# Substitutions in a minibinder against a Bacteroidota thioesterase

An exposed β-strand poses a double chemical problem: its backbone needs hydrogen-bond partners in register, while the surrounding side chains mix greasy, polar and charged groups. This Bacteroidota thioesterase presented such a strand beside a helical surface, and a 70-residue minibinder met them with its third strand and its helix. No binder described here was made or assayed; all structures and binding effects were predicted.

Target sequence: MHDKFLDLATHPFKMRAFMLAKLPSAFFSGVQLRYIDSEKAIVSVPYRWFSTNPFKSTYFACLSMAAEMSTGILAMGHTYKKNPEVSMLVTRVEGNYLKKAKGITTFTCDEGHRIALMIKETLMTGKPTSLTVRSVGVDKYDDIIAEFNITWSFKSKIPTQKDR

Starting binder: DDKIEVELDFVIPLPNGRRYRVRIKITKKDGRFSFTVVLTPLTDDYDEADHEIVLDFAYELIDAIARALQ

Folding the sequences together gives this model.
């Protein structure tokens, strides 16, 4: 994973500004990136059943957004500055809610190397690829609150030289 | 033996002219909820920014249905 992406993702203000601009529902729900490297991302979401954000996100939706972000940030890191550019699309989400959270839920995805290999295949073959990765949310006691399987599709973009 | 399933299949047209088919399945079994969402672009182009609109709508809809089934 590109070191410049890691610097941006771990920056205390730049990452929050990015979320406000591009992921406002997650931002106002309190979803936060806690850790990232080339293999793993950890994302937290608080329990805010009394809080209303401008997007009216609810408890199950907040869990889903955090799980998606834990997988999506790894995909963004491995697509960062690729040439040609690689687009990413969620095509499938499977969620299982096992226990009600009463505090912070922490989602972990540790499949960054699988994501990197699939993006490499897209770039080498020129054909779209897809990959299903897992994100598990636990409470402070390490009890599983929810688990998700998220399928990402990767497609290389053909550079277009337009103007002039 | 107390399984409830709700299935939804619809199209979301976005203001930018793109369209997505959204298929949702929500299952309640033994007091636990699970769901599946499948997103299929129906136009030739798509953009990562569409995720925020389409997926967040799907998550909120699933949440509302899950609460109604409790």

Each round made substitutions in the template, the best binder so far, and was judged against it.

## Round 1: S34N+L39A+E48I

Binder S34 lay against target N96, L39 paired its backbone with target T91, and E48 grazed target M88. Introducing these substitutions brought a predicted decline in binding. N34 added hydrogen bonds to target E94, G95 and N96, I48 reached target W152, and A39 kept the pairing. The new contacts did not explain the decline, though shortening L39 may have weakened the binder's own packing.

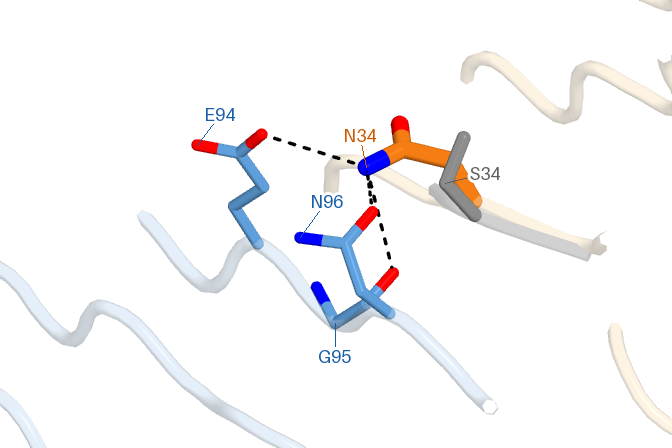
S34N beside target E94, G95 and N96, with the old side chain gray, the new one orange and target residues blue. The close-ups each come from a single predicted structure, whose polar contacts are dashed; the text follows the consensus of the predictions, so the two can differ.

## Round 2: L39E+H51L

Besides L39, this round replaced binder H51, which touched target L89, V90 and W152 and hydrogen-bonded to the V90 backbone. In the presence of L39E+H51L, modelled binding appeared greatly diminished. E39 kept its strand pairing, but L51 lost the hydrogen bond and the W152 contact. Leucine cannot satisfy a backbone polar group, although the new charge at 39 may also have been costly.

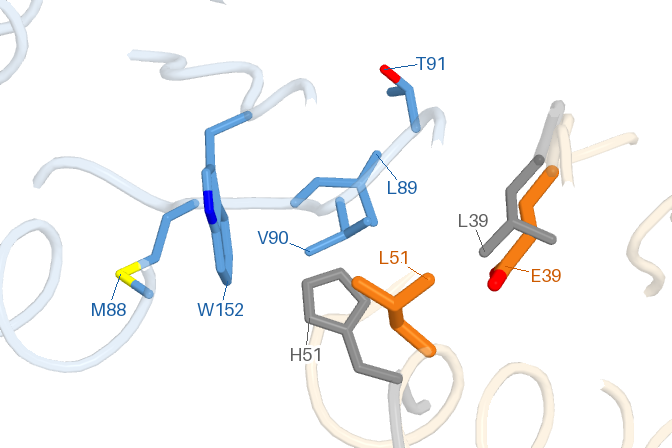
H51L and L39E near target M88, L89, V90, T91 and W152.

## Round 3: H51Q+E52D

H51 was changed again, along with binder E52, which touched target L23 and P24 and hydrogen-bonded to S25. Should the binder carry H51Q+E52D, its affinity was predicted to hold about steady. Q51 bonded to the backbone of target M88 and V90, suggesting that an amide could stand in for histidine. D52 lost the S25 bonds and sat near the like-charged target E68, without evident net cost.

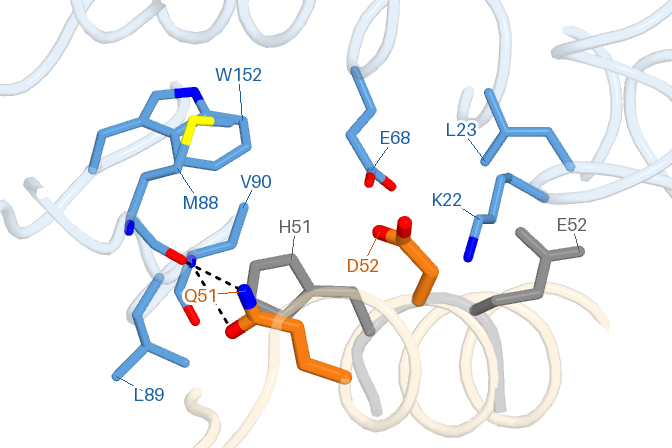
H51Q and E52D with target L23, E68, M88, V90 and W152.

## Round 4: Y46F+E48Y

Binder Y46, in the loop before the helix, rested on target L89, while E48 brushed target M88. With Y46F+E48Y, the binder's computed hold was essentially unchanged. Both rings made broader contact, F46 extending to target S87, M88 and K155, and Y48 to target L23, M76 and W152. Backbone-directed hydrogen bonds from binder H51 and D63 were lost, perhaps offsetting that gain.

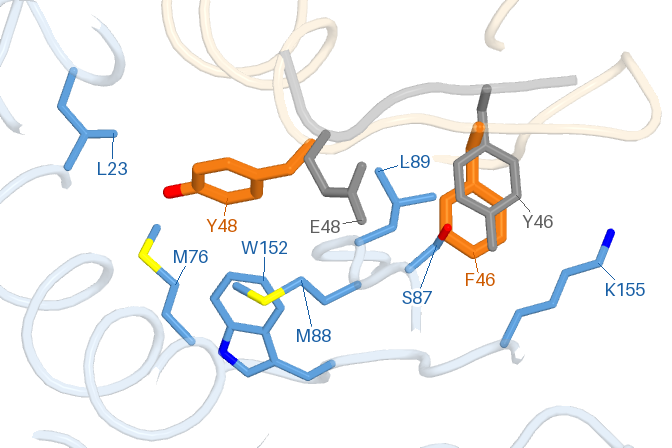
Y46F and E48Y among target L23, M76, M88, L89, W152 and K155.

## Round 5: F33R+F35M+V37A

Binder F33, F35 and V37 paired their backbones with target Y97, G95 and V93, and the F35 ring reached target V93, Y97 and F148. This variant's predicted engagement with the target faded. The pairing survived and R33 touched target F60, but M35 no longer reached F148. Less bulk at 35 and 37 may have left the interface less well filled.

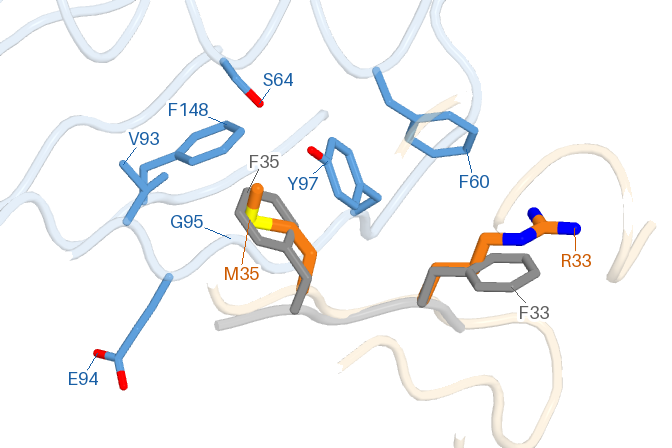
F35M and F33R with target F60, V93, G95, Y97 and F148.

## Round 6: L55A+E60I+D63E

On the binder's helix, L55 touched target V90, E60 touched target A61, and D63 hydrogen-bonded to the backbone of target Y59, F60 and A61. Introducing the set gave a steep decline in predicted binding. A55 lost steady contact and I60 only skimmed target T58. E63 bonded to T58 but kept only F60 among its backbone partners. Aspartate's shorter reach probably suited these groups at the start of a target helix, though the lost leucine could matter as much.

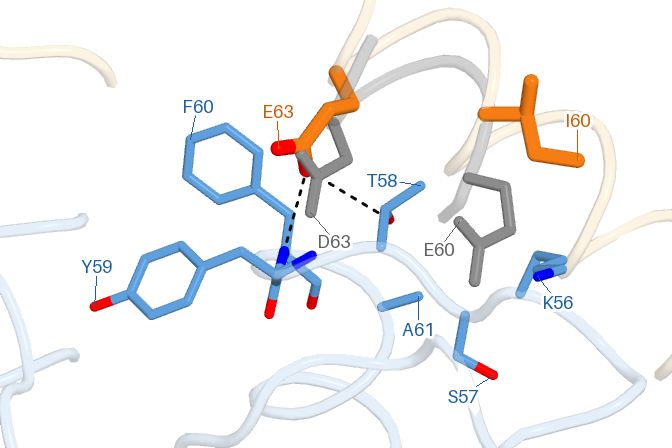
D63E and E60I near target T58, Y59, F60 and A61.

## Round 7: F35H+E52K+L55F

Binder F35 lay among target V93, Y97 and F148, E52 bonded to target S25, and L55 covered target V90. In the presence of these substitutions, modelled binding appeared largely unaffected. H35 traded nonpolar contacts for a hydrogen bond to target Y97, K52 still bonded to S25, and F55 extended to V93. Gains and losses may have cancelled.

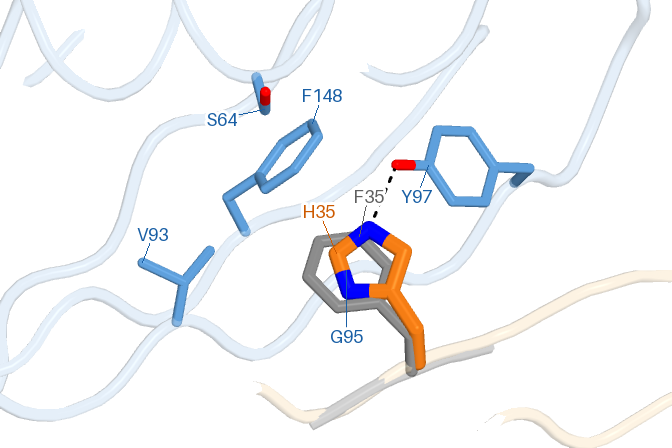
F35H with target S64, V93, G95, Y97 and F148.

## Round 8: T36V+E52K

Binder T36 lay across target R92 and E94, and E52 sat by target L23, P24 and S25. Should the binder carry T36V+E52K, its affinity was expected to rise, and this variant became the template. V36 kept the same neighbours, while K52 formed a salt bridge with target E68. That bridge, absent in round 7, was a plausible cause, but valine's preference for strands may also have helped.

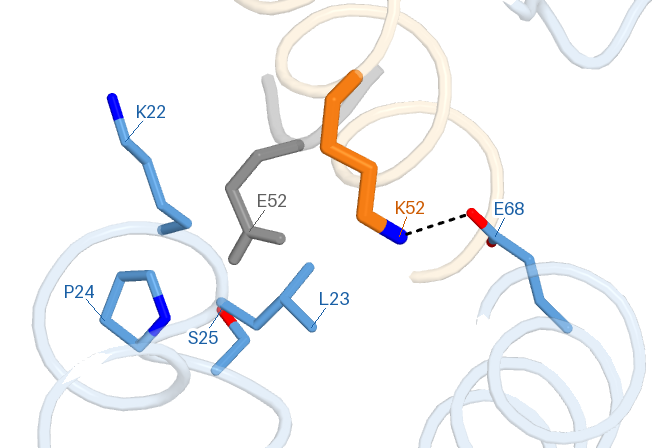
E52K near target L23, P24, S25 and E68.

## Round 9: F33R+L55F+D56E

Binder F33 paired with target Y97, L55 touched target V90, and D56 lay near the like-charged target E68. With these substitutions, the computed hold loosened sharply. R33 kept the pairing, F55 spread onto target T91 and V93, and E56 grazed target S25. The binder's K52 lost its salt bridge, possibly because larger neighbours disturbed it.

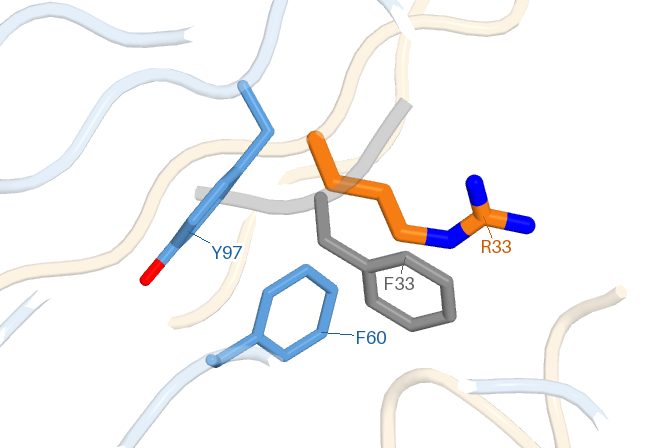
F33R beside target F60 and Y97.

## Round 10: F35H+V37F

Binder F35 reached target V93, Y97 and F148, and V37 now also leaned on V93. The F35H+V37F variant's predicted engagement weakened. H35 again bonded to target Y97 at the expense of nonpolar contacts, and F37 found no new partner. Binder E48 lost its contacts with target S87 and M88, hinting that a ring at 37 was hard to accommodate.

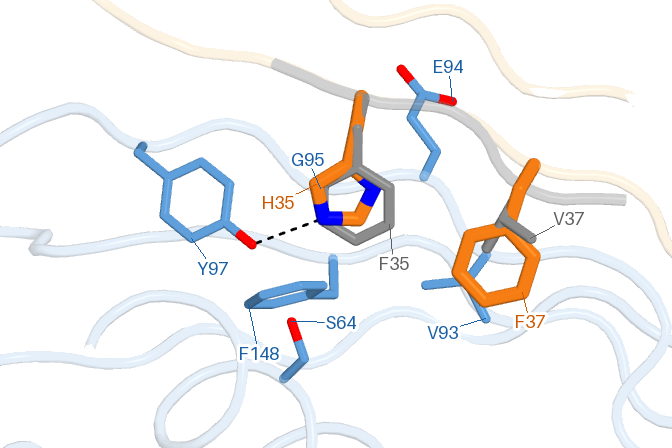
F35H and V37F with target V93, G95, Y97 and F148.

## Round 11: R32I+F35T+D63H

Along with F35, this round replaced binder R32, which skimmed target Y97 and L98, and D63, which bonded to the target F60 backbone. Introducing them produced a decline in modelled binding. I32 settled against L98 and T35 bonded to Y97, but T35 missed target V93 and F148, and H63 only touched target T58. Losing the ring and the backbone bond probably outweighed the gains.

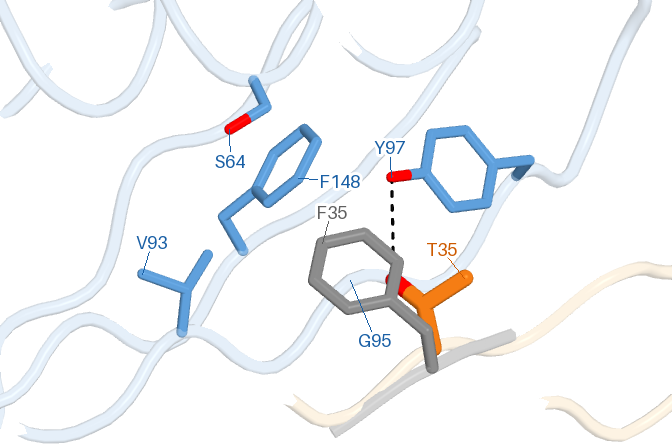
F35T with target S64, V93, G95, Y97 and F148.

## Round 12: F35S+D63E+A66K

Binder F35 sat against the target's strand, while D63 and A66 both contacted target F60. In the presence of this set, predicted binding appeared severely diminished. No reliable bound arrangement emerged, so new contacts could not be read. Shrinking 35 while lengthening both residues facing F60 may have upset strand and helix together.

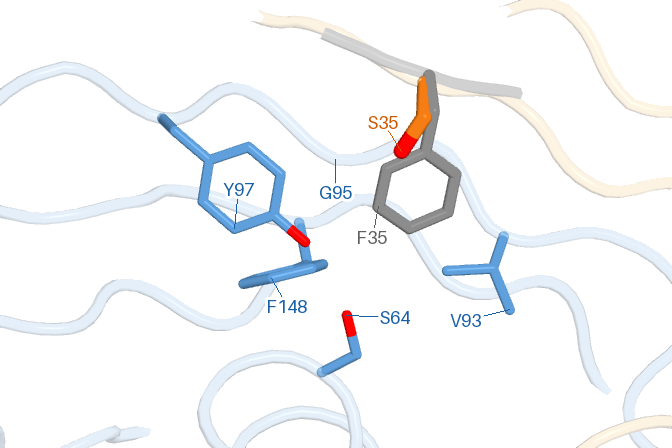
F35S, overlaid on the template's pose, near target S64, V93, Y97 and F148.

## Round 13: Y46M+E48Q

Binder Y46 bonded to target S87 and touched L89, while E48 bonded to the target M88 backbone. Should the binder carry Y46M+E48Q, its affinity was predicted to stay about level. M46 kept only the L89 contact, and Q48 made glancing contacts. The lost hydrogen bonds seemed dispensable, perhaps because water could replace them.

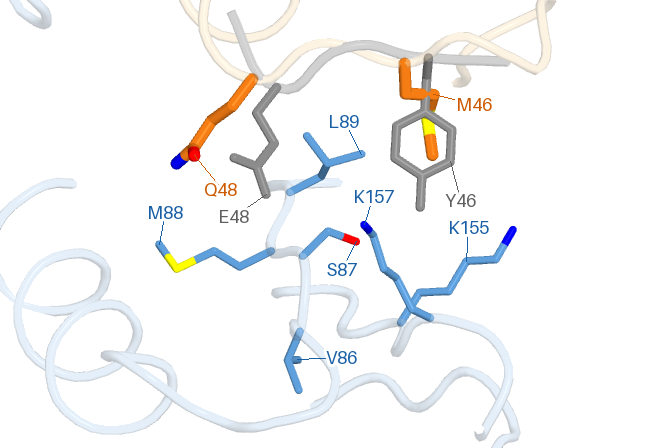
E48Q and Y46M near target S87, M88, L89 and K155.

## Round 14: F35Q+V37I+Y46R

Binder F35 touched target V93, Y97 and F148, V37 touched V93, and Y46 met target S87 and L89. With F35Q+V37I+Y46R, the computed hold tightened, and this variant became the template. Q35 hydrogen-bonded to both target S64 and Y97, and I37 stayed on V93. R46 kept tyrosine's partners, added bonds to target S153 and lay along K155. These long polar side chains probably reached groups their predecessors had missed, though no substitution was isolated.

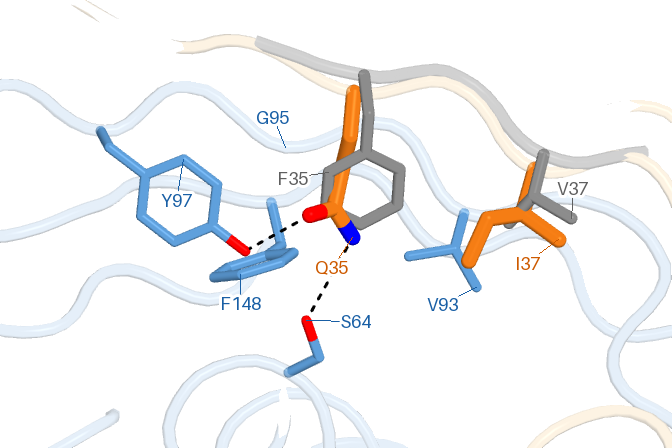
F35Q and V37I with target S64, V93, G95, Y97 and F148.

## Round 15: I37W+R46N+K52V

Binder I37 touched target V93, R46 bonded to target S87 and S153, and K52 bridged to target E68. This variant's predicted engagement faded markedly. W37 added contact with target V90, but N46 lost the hydrogen bonds and V52 had no lasting partner. The shorter side chains apparently could not span the gap, and tryptophan may have added crowding.

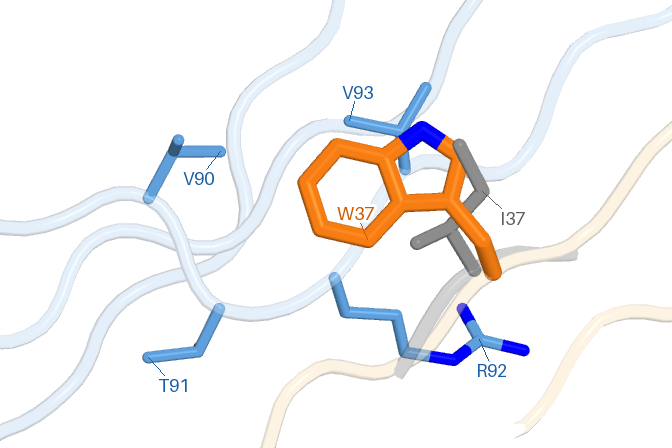
I37W beside target V90, T91, R92 and V93.

## Round 16: D47N+K52E+D63H

Binder D47 brushed target L89, K52 paired with target E68, and D63 bonded to target T58 and the backbone of F60 and A61. Introducing these substitutions lowered predicted binding. N47 changed little, E52 faced E68 with a like charge, and H63 kept T58 but lost the backbone bonds. Either of the last two changes could account for the decline.

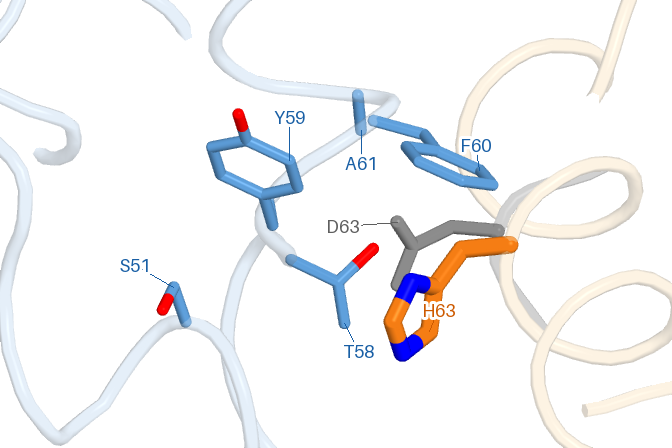
D63H near target T58, Y59, F60 and A61.

## Round 17: E60M+Q70L

Binder E60 hydrogen-bonded to target S57, and the terminal Q70 grazed target F60. In the presence of E60M+Q70L, modelled binding appeared much the same. M60 touched S57 without bonding, and L70 met target W49. Both positions were probably peripheral.

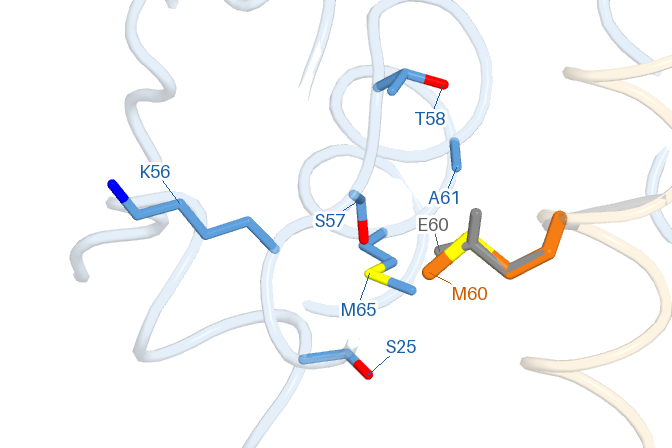
E60M near target S57, T58, A61 and M65.

## Round 18: Q35E+I37V+V38I

Binder Q35 linked target S64 and Y97, I37 touched target V93, and V38 touched target R92. Should the binder carry these substitutions, its affinity was expected to fall sharply. E35 lost the S64 bond, V37 lost its side-chain contact, and I38 stayed on R92. The binder shifted and its K52 salt bridge broke. A charged group unable to donate hydrogen bonds probably suited position 35 poorly.

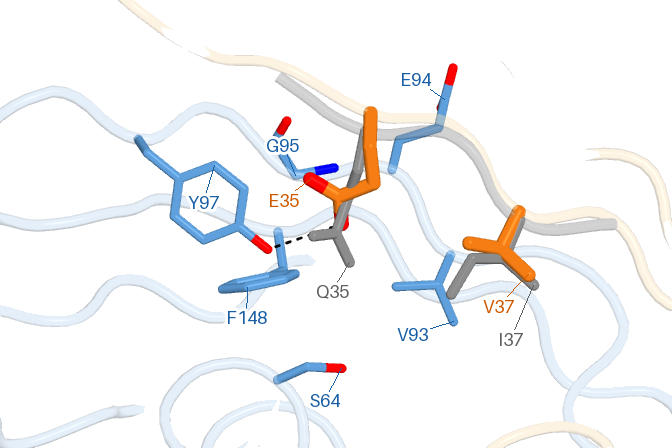
Q35E and I37V with target S64, V93, G95, Y97 and F148.

## The best design

The round 14 template finished best, carrying F35Q+T36V+V37I+Y46R+E52K. Its interface was modelled with confidence, and it was predicted to bind better than the starting design.

Final binder: DDKIEVELDFVIPLPNGRRYRVRIKITKKDGRFSQVIVLTPLTDDRDEADHKIVLDFAYELIDAIARALQ

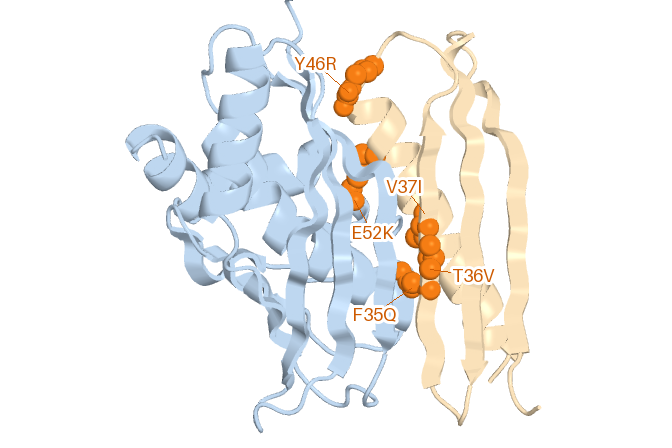
The final complex, with the target pale blue, the binder pale orange and side chains that differ from the start as orange spheres.

## What this target wants

The predictions favored a binder strand whose positions 33, 35, 37 and 39 paired with target Y97, G95, V93 and T91. Position 35 did best with a neutral amide reaching target S64 and Y97, and 37 with a medium, branched nonpolar side chain against V93. In the loop, they favored arginine at 46, reaching target S87 and S153.

On the binder's helix, they favored histidine or glutamine at 51 facing the target V90 backbone, lysine at 52 by target E68, leucine at 55 over V90, and aspartate at 63 against the backbone of target F60 and A61. Binder Y59, never varied, lay across target A61, S64, M65 and E68.

Variants with small or acidic residues at 35, aromatic rings at 37, arginine at 33, or replacements for binder L39 or D63 all fared worse, while extra nonpolar contact at 48 or 70 brought no net gain. Because substitutions always came in groups, these preferences remained inferences.